The target was HxsD, a His-Xaa-Ser system protein from Pseudomonadota; the sequence used may represent only one domain of it. The binder was a 118-residue nanobody.

Target sequence: MLIKDNILVEKLNHTTKNISIKVELCFKLNQSDITLEFSYIPDKFKLIQSSIPAYLAELTKSEKFDLENLSARVIEDLYDIAVPKYITATLSEKNEDIATSITTSKNQPKFKI

Starting nanobody: QVQLVQSGGGLVQAGGSLRLSCAASVRIDDLYEMGWYRQAPGKQRELVADIFFNGRTKYADSGKGRFTISRDNAKNTVYLQMNRLKPEDTAVYYCHAGEGGRPEDAAWGQGTQVTVSS

Predicted starting complex, target first:
């Protein structure tokens, strides 16, 4: 059982072309508060947002990450599960006076924005 | 409502092979996943293999390297090829299909007995 299998989807019921869905959530990484924001254009399936906290909790419990490696893993896992037309994700950390964010994106080969 | 009709199965000697089939009442292009679970007497139902809408596959460790899941979209059918069968593979095999990732919404086939004699 792969950790990304905790990410759940449901069938897209919309006939409207290229709706964009934005999701924002917070979690802990290495005792720091991290914000994940992602936006995607679903193809056949949309993500069930309530499944994503459990995925992040299991992922960060089971493996060690810095912000860059976590960003790369999260975008790959979200893409692999739902195969959206386009997805972008930003992980952000703010410590005292410094805010750091990492943005990644991935799209289906033939999709143009 | 998705309906699944299973075929294949039966009695085979250890080391033998079987192919299970599962035909869906809808286009399998529209399903998120199809796959197989099995249940031996006195045991919980366990995953065997899944195939997802994008062609990704997932296998339980118990059959890894011996079992292969595949699909034929033109026939709306998913196949489980089981090679080098062991007595431990004896179980009722259930096809399942989901329109999304929620397990409570899955459709189930009628089940087929696979018996592997030593």
């Amino acid at each position: 059982m792969l950790i990304k299998d905790n990410i759940l989807v449901e069938k897209l019921n919309h006939t409207t072309k290229n709706i964009s869905i934005k999701v924002e959530l917070c979690f802990k990484l290495n005792q720091s508060d991290i914000t994940l924001e992602f936006s995607y254009i679903p193809d056949k399936f949309k993500l069930i947002q309530s499944s994503i906290p459990a995925y992040l909790a299991e992922l960060t419990k089971s493996e060690k990450f810095d912000l860059e490696n976590l960003s790369a893993r999260v975008i790959e896992d979200l893409y692999d599960i739902a195969v959206p037309k386009y997805i972008t994700a930003t992980l952000s950390e703010k410590n005292e006076d410094i805010a750091t964010s990492i943005t990644t994106s991935k799209n289906q080969p033939k999709f143009k924005i | 409502q998705v309906q699944l009709v299973q075929s294949g199965g039966g009695l085979v000697q250890a080391g033998g092979s079987l192919r299970l089939s599962c035909a869906a009442s809808v286009r399998i292009d529209d399903l998120y996943e199809m796959g197989w679970y099995r249940q031996a007497p006195g045991k919980q139902r366990e995953l065997v293999a899944d195939i997802f809408f994008n062609g990704r596959t997932k296998y339980a460790d118990s059959g890894k390297g011996r079992f292969t899941i595949s699909r034929d979209n033109a026939k709306n059918t998913v196949y489980l090829q089981m090679n080098r069968l062991k007595p431990e593979d004896t179980a009722v095999y259930y096809c399942h299909a989901g329109e999304g990732g929620r397990p409570e919404d899955a459709a189930w086939g009628q089940g087929t007995q696979v018996t592997v004699s030593s």

Residues are numbered sequentially along each chain, not by an antibody scheme. All structures here were modelled, and every statement about binding rests on computation rather than experiment.

The site combined the target's N-terminal stretch, M1 to K11, with K44, F45 and I48 and with the segment from D80 to V83. It offered charged side chains, hydrophobic surface and accessible backbone. In the starting model, the nanobody's CDR1 lay against V9, K44, F45 and I81, CDR2 reached D5, F45 and V83, and CDR3 met V9 and I48. Each round made one change to the running best, which at first was the starting design.

## Round 1: K58R

The nanobody's K58, in CDR2, formed a salt bridge with D5 on a target helix. K58R was predicted to strengthen binding and became the running best. Arginine kept the salt bridge and also packed against the target's M1 and D5. Its longer side chain and flat guanidinium group probably added contact surface without giving up the charge pairing.

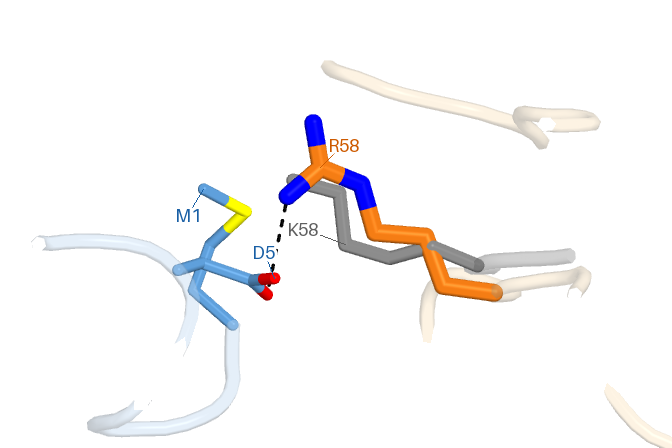
K58R beside target M1 and D5, with the old side chain in gray, the new one in orange and target residues in blue. Here and below, any dashes link polar atoms that lie close in one sampled model; a bond that most other predictions lack is treated as absent in the text.

## Round 2: F53M

F53, also in CDR2, packed against the target's F45 and V83. Changing it to methionine scored far below the running best. M53 lay against K44 and F45 but no longer reached V83, and a new hydrogen bond from the binder's N54 to the target's D80 backbone did not compensate. A flexible chain seemed a poor substitute for a ring spanning F45 and V83.

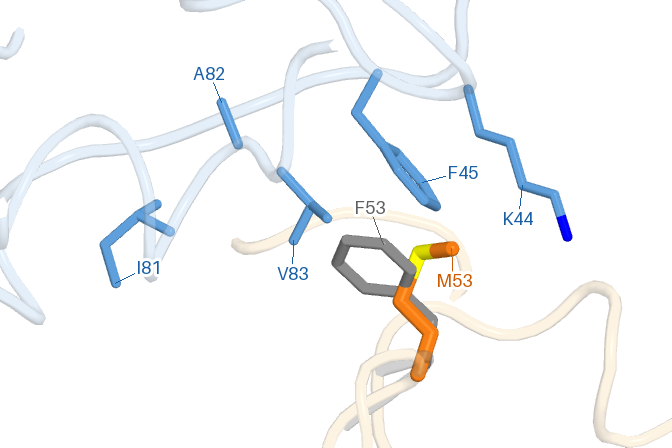
F53M with target K44, F45, I81, A82 and V83.

## Round 3: G101F

In CDR3, G101 made a backbone-to-backbone hydrogen bond with V9, on a target strand. G101F was predicted to be deleterious. The hydrogen bond disappeared and phenylalanine only grazed V9, suggesting that the ring disturbed the loop's approach to the strand and found little to pack against.

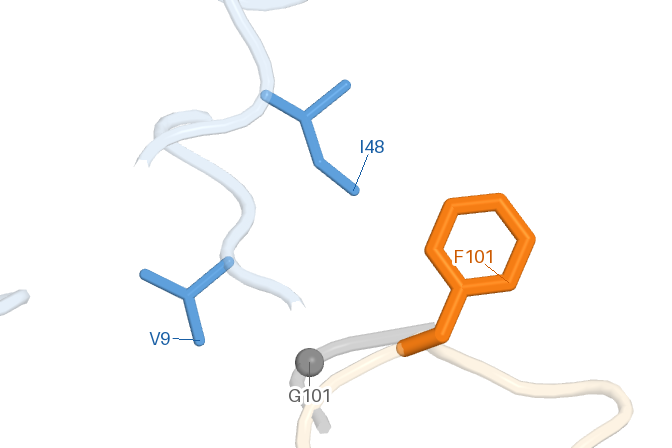
G101F with target V9 and I48.

## Round 4: D30R

D30 in CDR1 had only glancing contact with the target's K11 and F45. Reversing its charge with D30R was predicted to weaken binding. Arginine merely brushed K11, and the neighbouring D29 lost its hydrogen bond to the target's K44. A positive charge may have been unwelcome near these lysines.

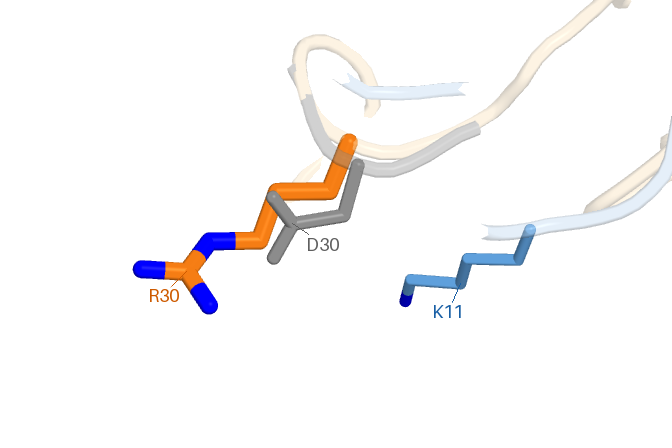
D30R near target K11.

## Round 5: D29L

The backbone of CDR1 residue D29 was hydrogen-bonded to the target's K44. D29L scored far below the running best, and the complex could not be modelled in a reliable arrangement. Leucine has the same backbone groups, so that bond alone did not explain the result. The aspartate may have helped shape the loop or complement the nearby positive charge.

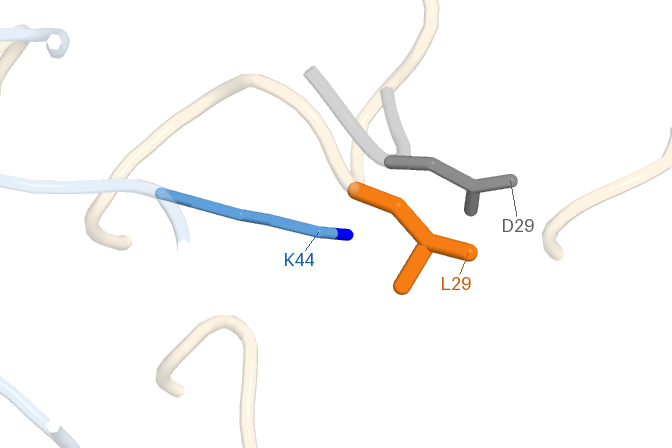
D29L near target K44.

## Round 6: R102Y

In the running best, R102 of CDR3 formed a salt bridge with the target's E10 and packed against I48. R102Y was predicted to be neutral and was not carried forward. Tyrosine gave up those contacts and settled against L8 instead, so the new hydrophobic packing may have roughly balanced what was lost.

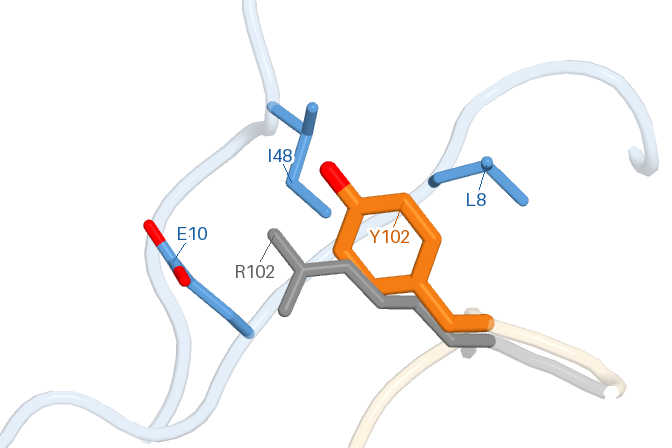
R102Y with target L8, E10 and I48.

## Round 7: R58I

The binder's R58 paired with the target's D5 and packed against M1 and D5. R58I was predicted to be strongly deleterious. No dependable binding pose emerged, leaving no new contacts to interpret. Short, branched and uncharged, isoleucine could not form the salt bridge and probably lacked arginine's reach.

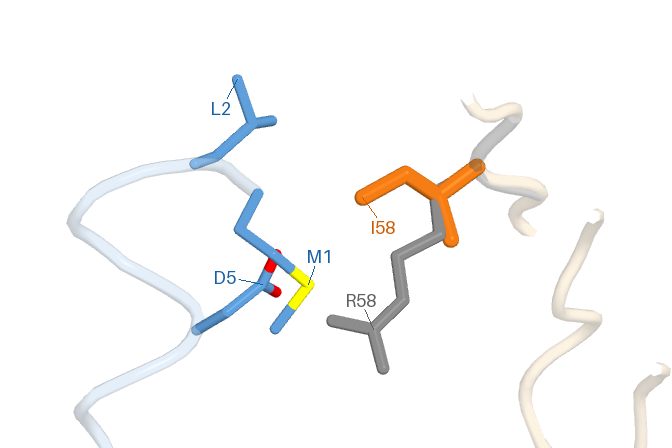
R58I, with the variant laid onto the earlier design's pose beside target M1, L2 and D5.

## Round 8: G100S

G100 in CDR3 made only marginal contact with the target's V9. With serine there, the design scored below the running best. S100 was just as marginal against V9, so the contacts did not explain the drop. The loop may have depended on the backbone freedom of glycine.

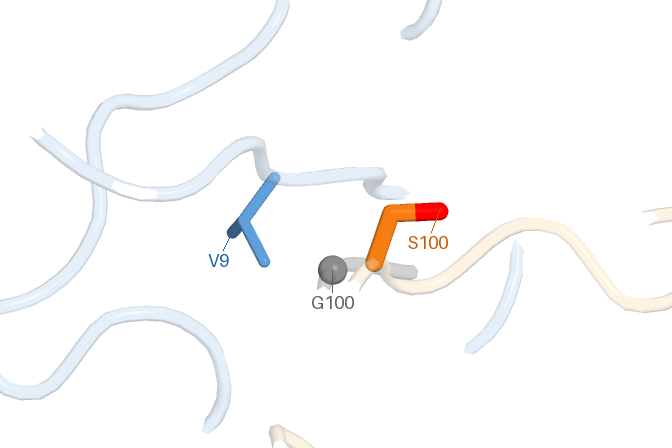
G100S near target V9.

## Round 9: R58Q

R58Q put a neutral amide in place of the CDR2 arginine that lay against target M1 and paired with D5. The change was predicted to weaken binding. Glutamine only skimmed M1, L2 and D5, with neither a salt bridge nor close packing. Polarity alone apparently could not replace arginine's charge and length.

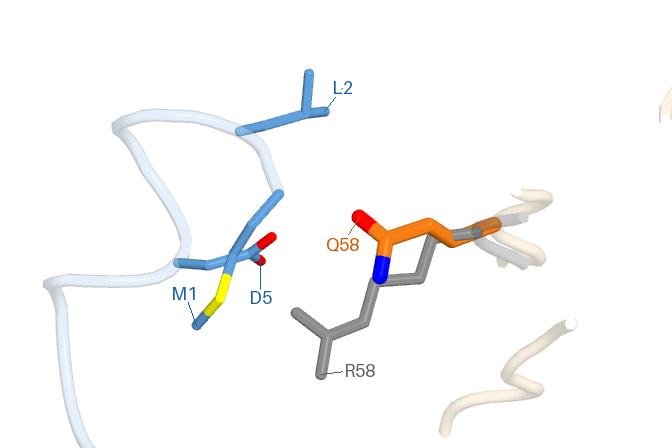
R58Q with target M1, L2 and D5.

## Round 10: R58W

Tryptophan was next tried in place of R58, the binder's contact with target M1 and D5. A large weakening of binding was predicted. The nanobody adopted a different pose, with W58 against K11 and F45. Those contacts belonged to another arrangement altogether, suggesting that bulk without a positive charge could not hold CDR2 at D5.

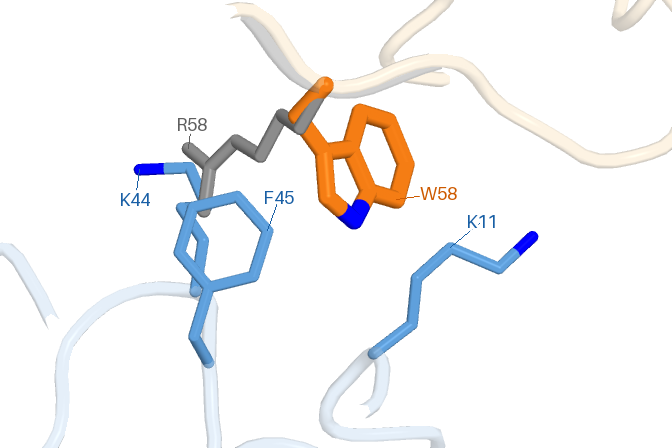
R58W, with the old binder laid onto the new pose and target K11, K44 and F45 drawn.

## Round 11: G101S

G101S placed a small polar side chain on the CDR3 glycine whose backbone bonded to that of target V9. It scored far above the running best and was carried forward alongside K58R. Serine preserved the backbone pairing and added a hydrogen bond from its hydroxyl to the V9 backbone. It was probably small enough to leave the loop in place while securing it more firmly to the strand.

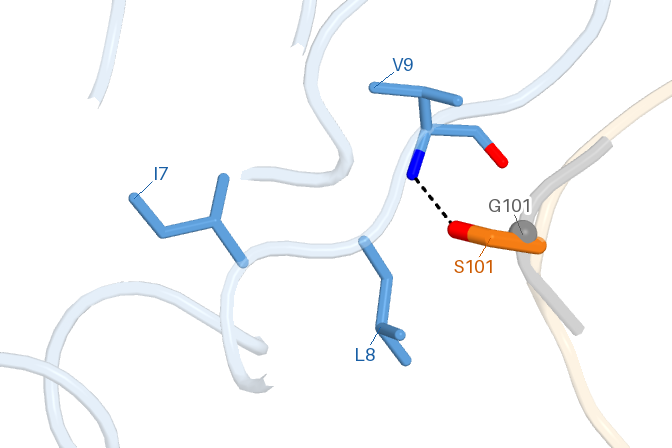
G101S with target I7, L8 and V9.

## Round 12: S101Y

The binder's S101 now held the backbone of target V9 through both its main chain and its hydroxyl. S101Y was predicted to be strongly deleterious. Tyrosine retained the main-chain bond and packed against L8, but the side-chain bond was gone. Elsewhere, the binder's R102 left target I48 and R56 packed against target K4. Tyrosine's hydroxyl likely sat too far out to do serine's job.

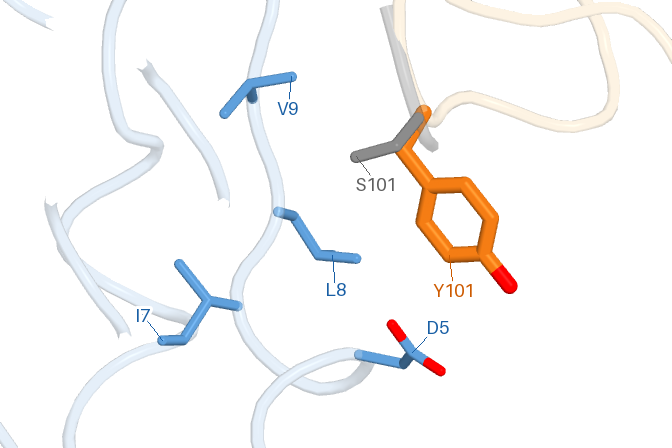
S101Y with target D5, I7, L8 and V9.

## Round 13: S101V

S101V exchanged the serine bonded to the target's V9 backbone for a branched hydrophobic residue. This variant scored far below the running best. Valine packed against E10 and made no hydrogen bond to V9. The binder's R102 lost its contacts with E10 and I48, while R56 again met K4. Lacking a hydroxyl and branching close to the backbone, valine may have dislodged this part of CDR3.

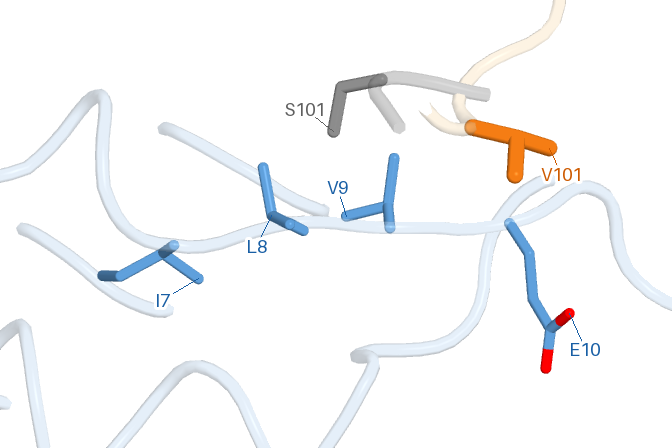
S101V with target I7, L8, V9 and E10.

## Round 14: R58E

R58E reversed the charge of the CDR2 residue that packed against target M1 and formed a salt bridge with D5. It was predicted to weaken binding greatly. Glutamate sat close to the equally negative D5, presumably turning attraction into repulsion. The binder's N54 gained a hydrogen bond to the D80 backbone, which did not offset the loss.

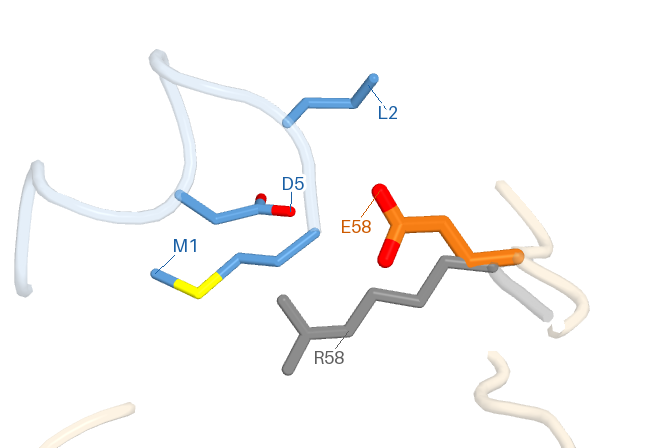
R58E with target M1, L2 and D5.

## Round 15: F53L

Leucine replaced the CDR2 phenylalanine that lay against target F45 and V83. The predicted effect of F53L was strongly deleterious. L53 kept F45 but lost V83, while the binder's N54 bonded to the D80 backbone and R56 packed against K4. As with methionine, hydrophobicity without the ring's shape seemed insufficient.

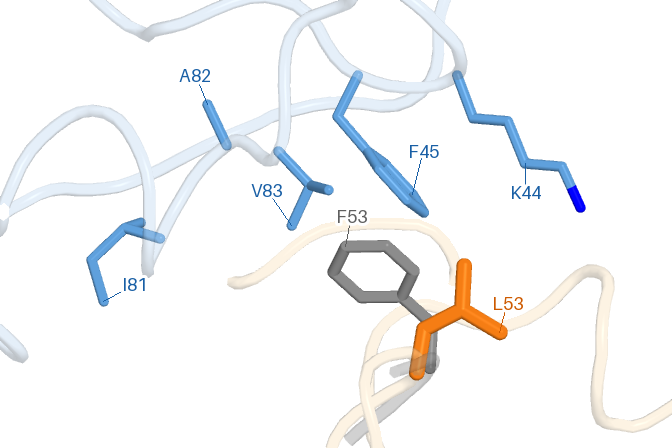
F53L with target K44, F45, I81, A82 and V83.

## Round 16: Y32L

Y32 in CDR1 packed against the target's V9 and F45 and hydrogen-bonded to the backbone of I81. Y32L scored far below the running best. Leucine kept the packing but could not make the hydrogen bond. Elsewhere, R58 lost its packing on target D5 and R102 on I48, while N54 gained a bond to D80 and S101 touched L8. Tyrosine may therefore have helped seat the whole interface.

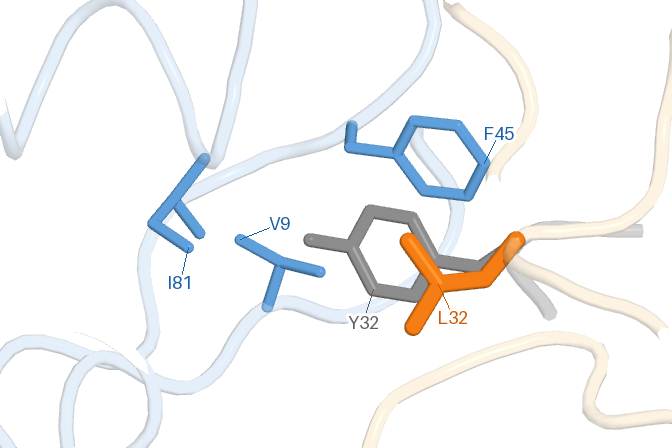
Y32L with target V9, F45 and I81.

## Round 17: F53S

F53S swapped the CDR2 ring spanning target F45 and V83 for a small polar group. Binding was predicted to weaken. Serine still contacted F45 but not V83, and that shared loss probably contributed to the decline for every replacement here. The contacts did not make clear why serine cost less than leucine or methionine.

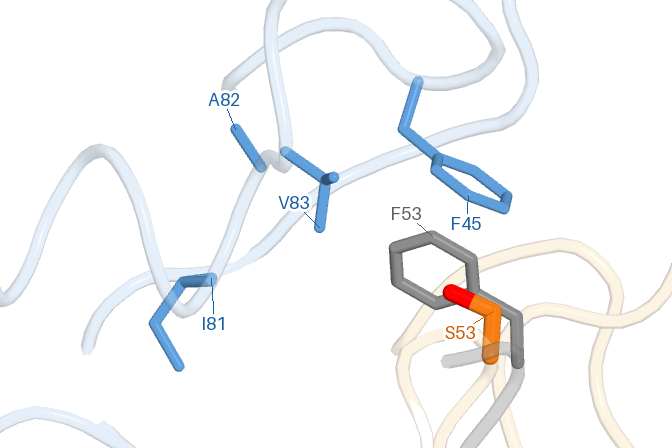
F53S with target F45, I81, A82 and V83.

## Round 18: Y32W

Y32W enlarged the CDR1 aromatic that packed against target V9 and F45 and bonded to the I81 backbone. It was predicted to be strongly deleterious, even though tryptophan kept all of those interactions. The binder's R58 lost its packing against M1 and D5, despite gains elsewhere: D30 paired with target K44, N54 bonded to the D80 backbone and S101 touched L8. The larger ring may have shifted the nanobody enough to spoil its fit near D5.

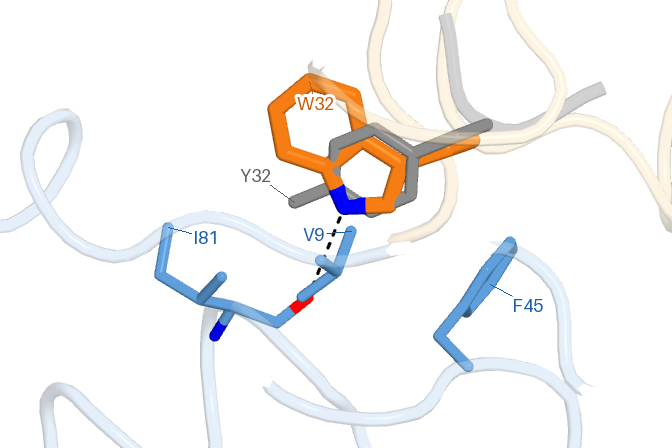
Y32W with target V9, F45 and I81.

## Round 19: F53M

F53M was tried again, now with S101 present and F53 still resting on target F45 and V83. It scored far below the running best. Methionine once more packed against K44 and F45 and missed V83, while the binder's N54 bonded to the D80 backbone and R56 met K4. The firmer CDR3 contact apparently did not make the ring dispensable.

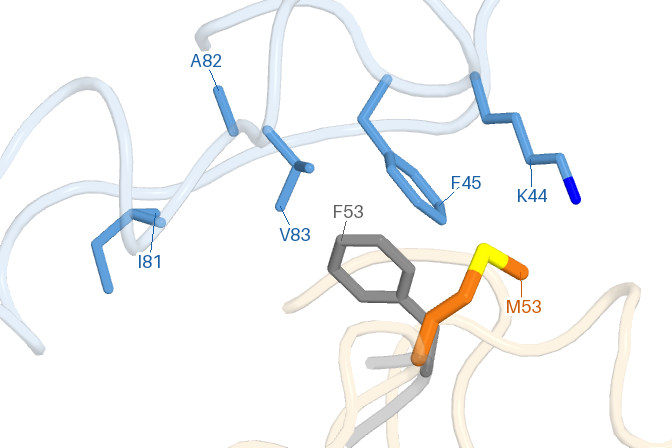
F53M with target K44, F45, I81, A82 and V83.

## The resulting design

The best design overall was K58R+G101S. It scored far above the starting nanobody, and its interface was modelled with confidence.

Final nanobody: QVQLVQSGGGLVQAGGSLRLSCAASVRIDDLYEMGWYRQAPGKQRELVADIFFNGRTRYADSGKGRFTISRDNAKNTVYLQMNRLKPEDTAVYYCHAGEGSRPEDAAWGQGTQVTVSS

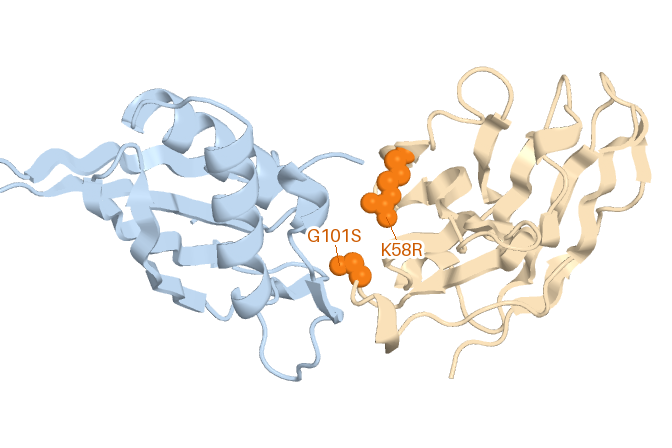
The whole final complex, with the target in pale blue, the binder in pale orange and the side chains that differ from the start as orange spheres.

## What the predictions favored

Binder positions 32, 53, 58 and 101 carried the modelled interface. At 58, the predictions favored a long, positive side chain facing target D5, with arginine ahead of lysine and also packing against M1. At 101, they favored serine, which was small enough to keep the backbone pairing with V9 and could add its own hydroxyl bond. The hydrophobic surface formed by target V9, F45 and V83 was best served by aromatics of a particular size: tyrosine at 32, which also reached the I81 backbone, and phenylalanine at 53.

Around these, the predictions favored keeping D29, D30 and G100, although each was tested against only one alternative and the reasons remained uncertain. Position 102 accepted either arginine against E10 and I48 or tyrosine against L8. The final model also had binder L47 against M1, E99 paired with K11, and R56 paired with D5 while close to the like-charged K4, but none of these positions was varied.

The predictions argued against neutral or acidic residues at 58, aromatic or branched ones at 101, non-aromatic ones at 53, and either leucine or tryptophan at 32. New peripheral contacts, such as binder N54 with target D80 or R56 packing on K4, appeared only in designs that scored lower. This target's predicted preference was for modest changes that reinforced the existing contacts at D5 and V9 and left the aromatic packing around F45 undisturbed.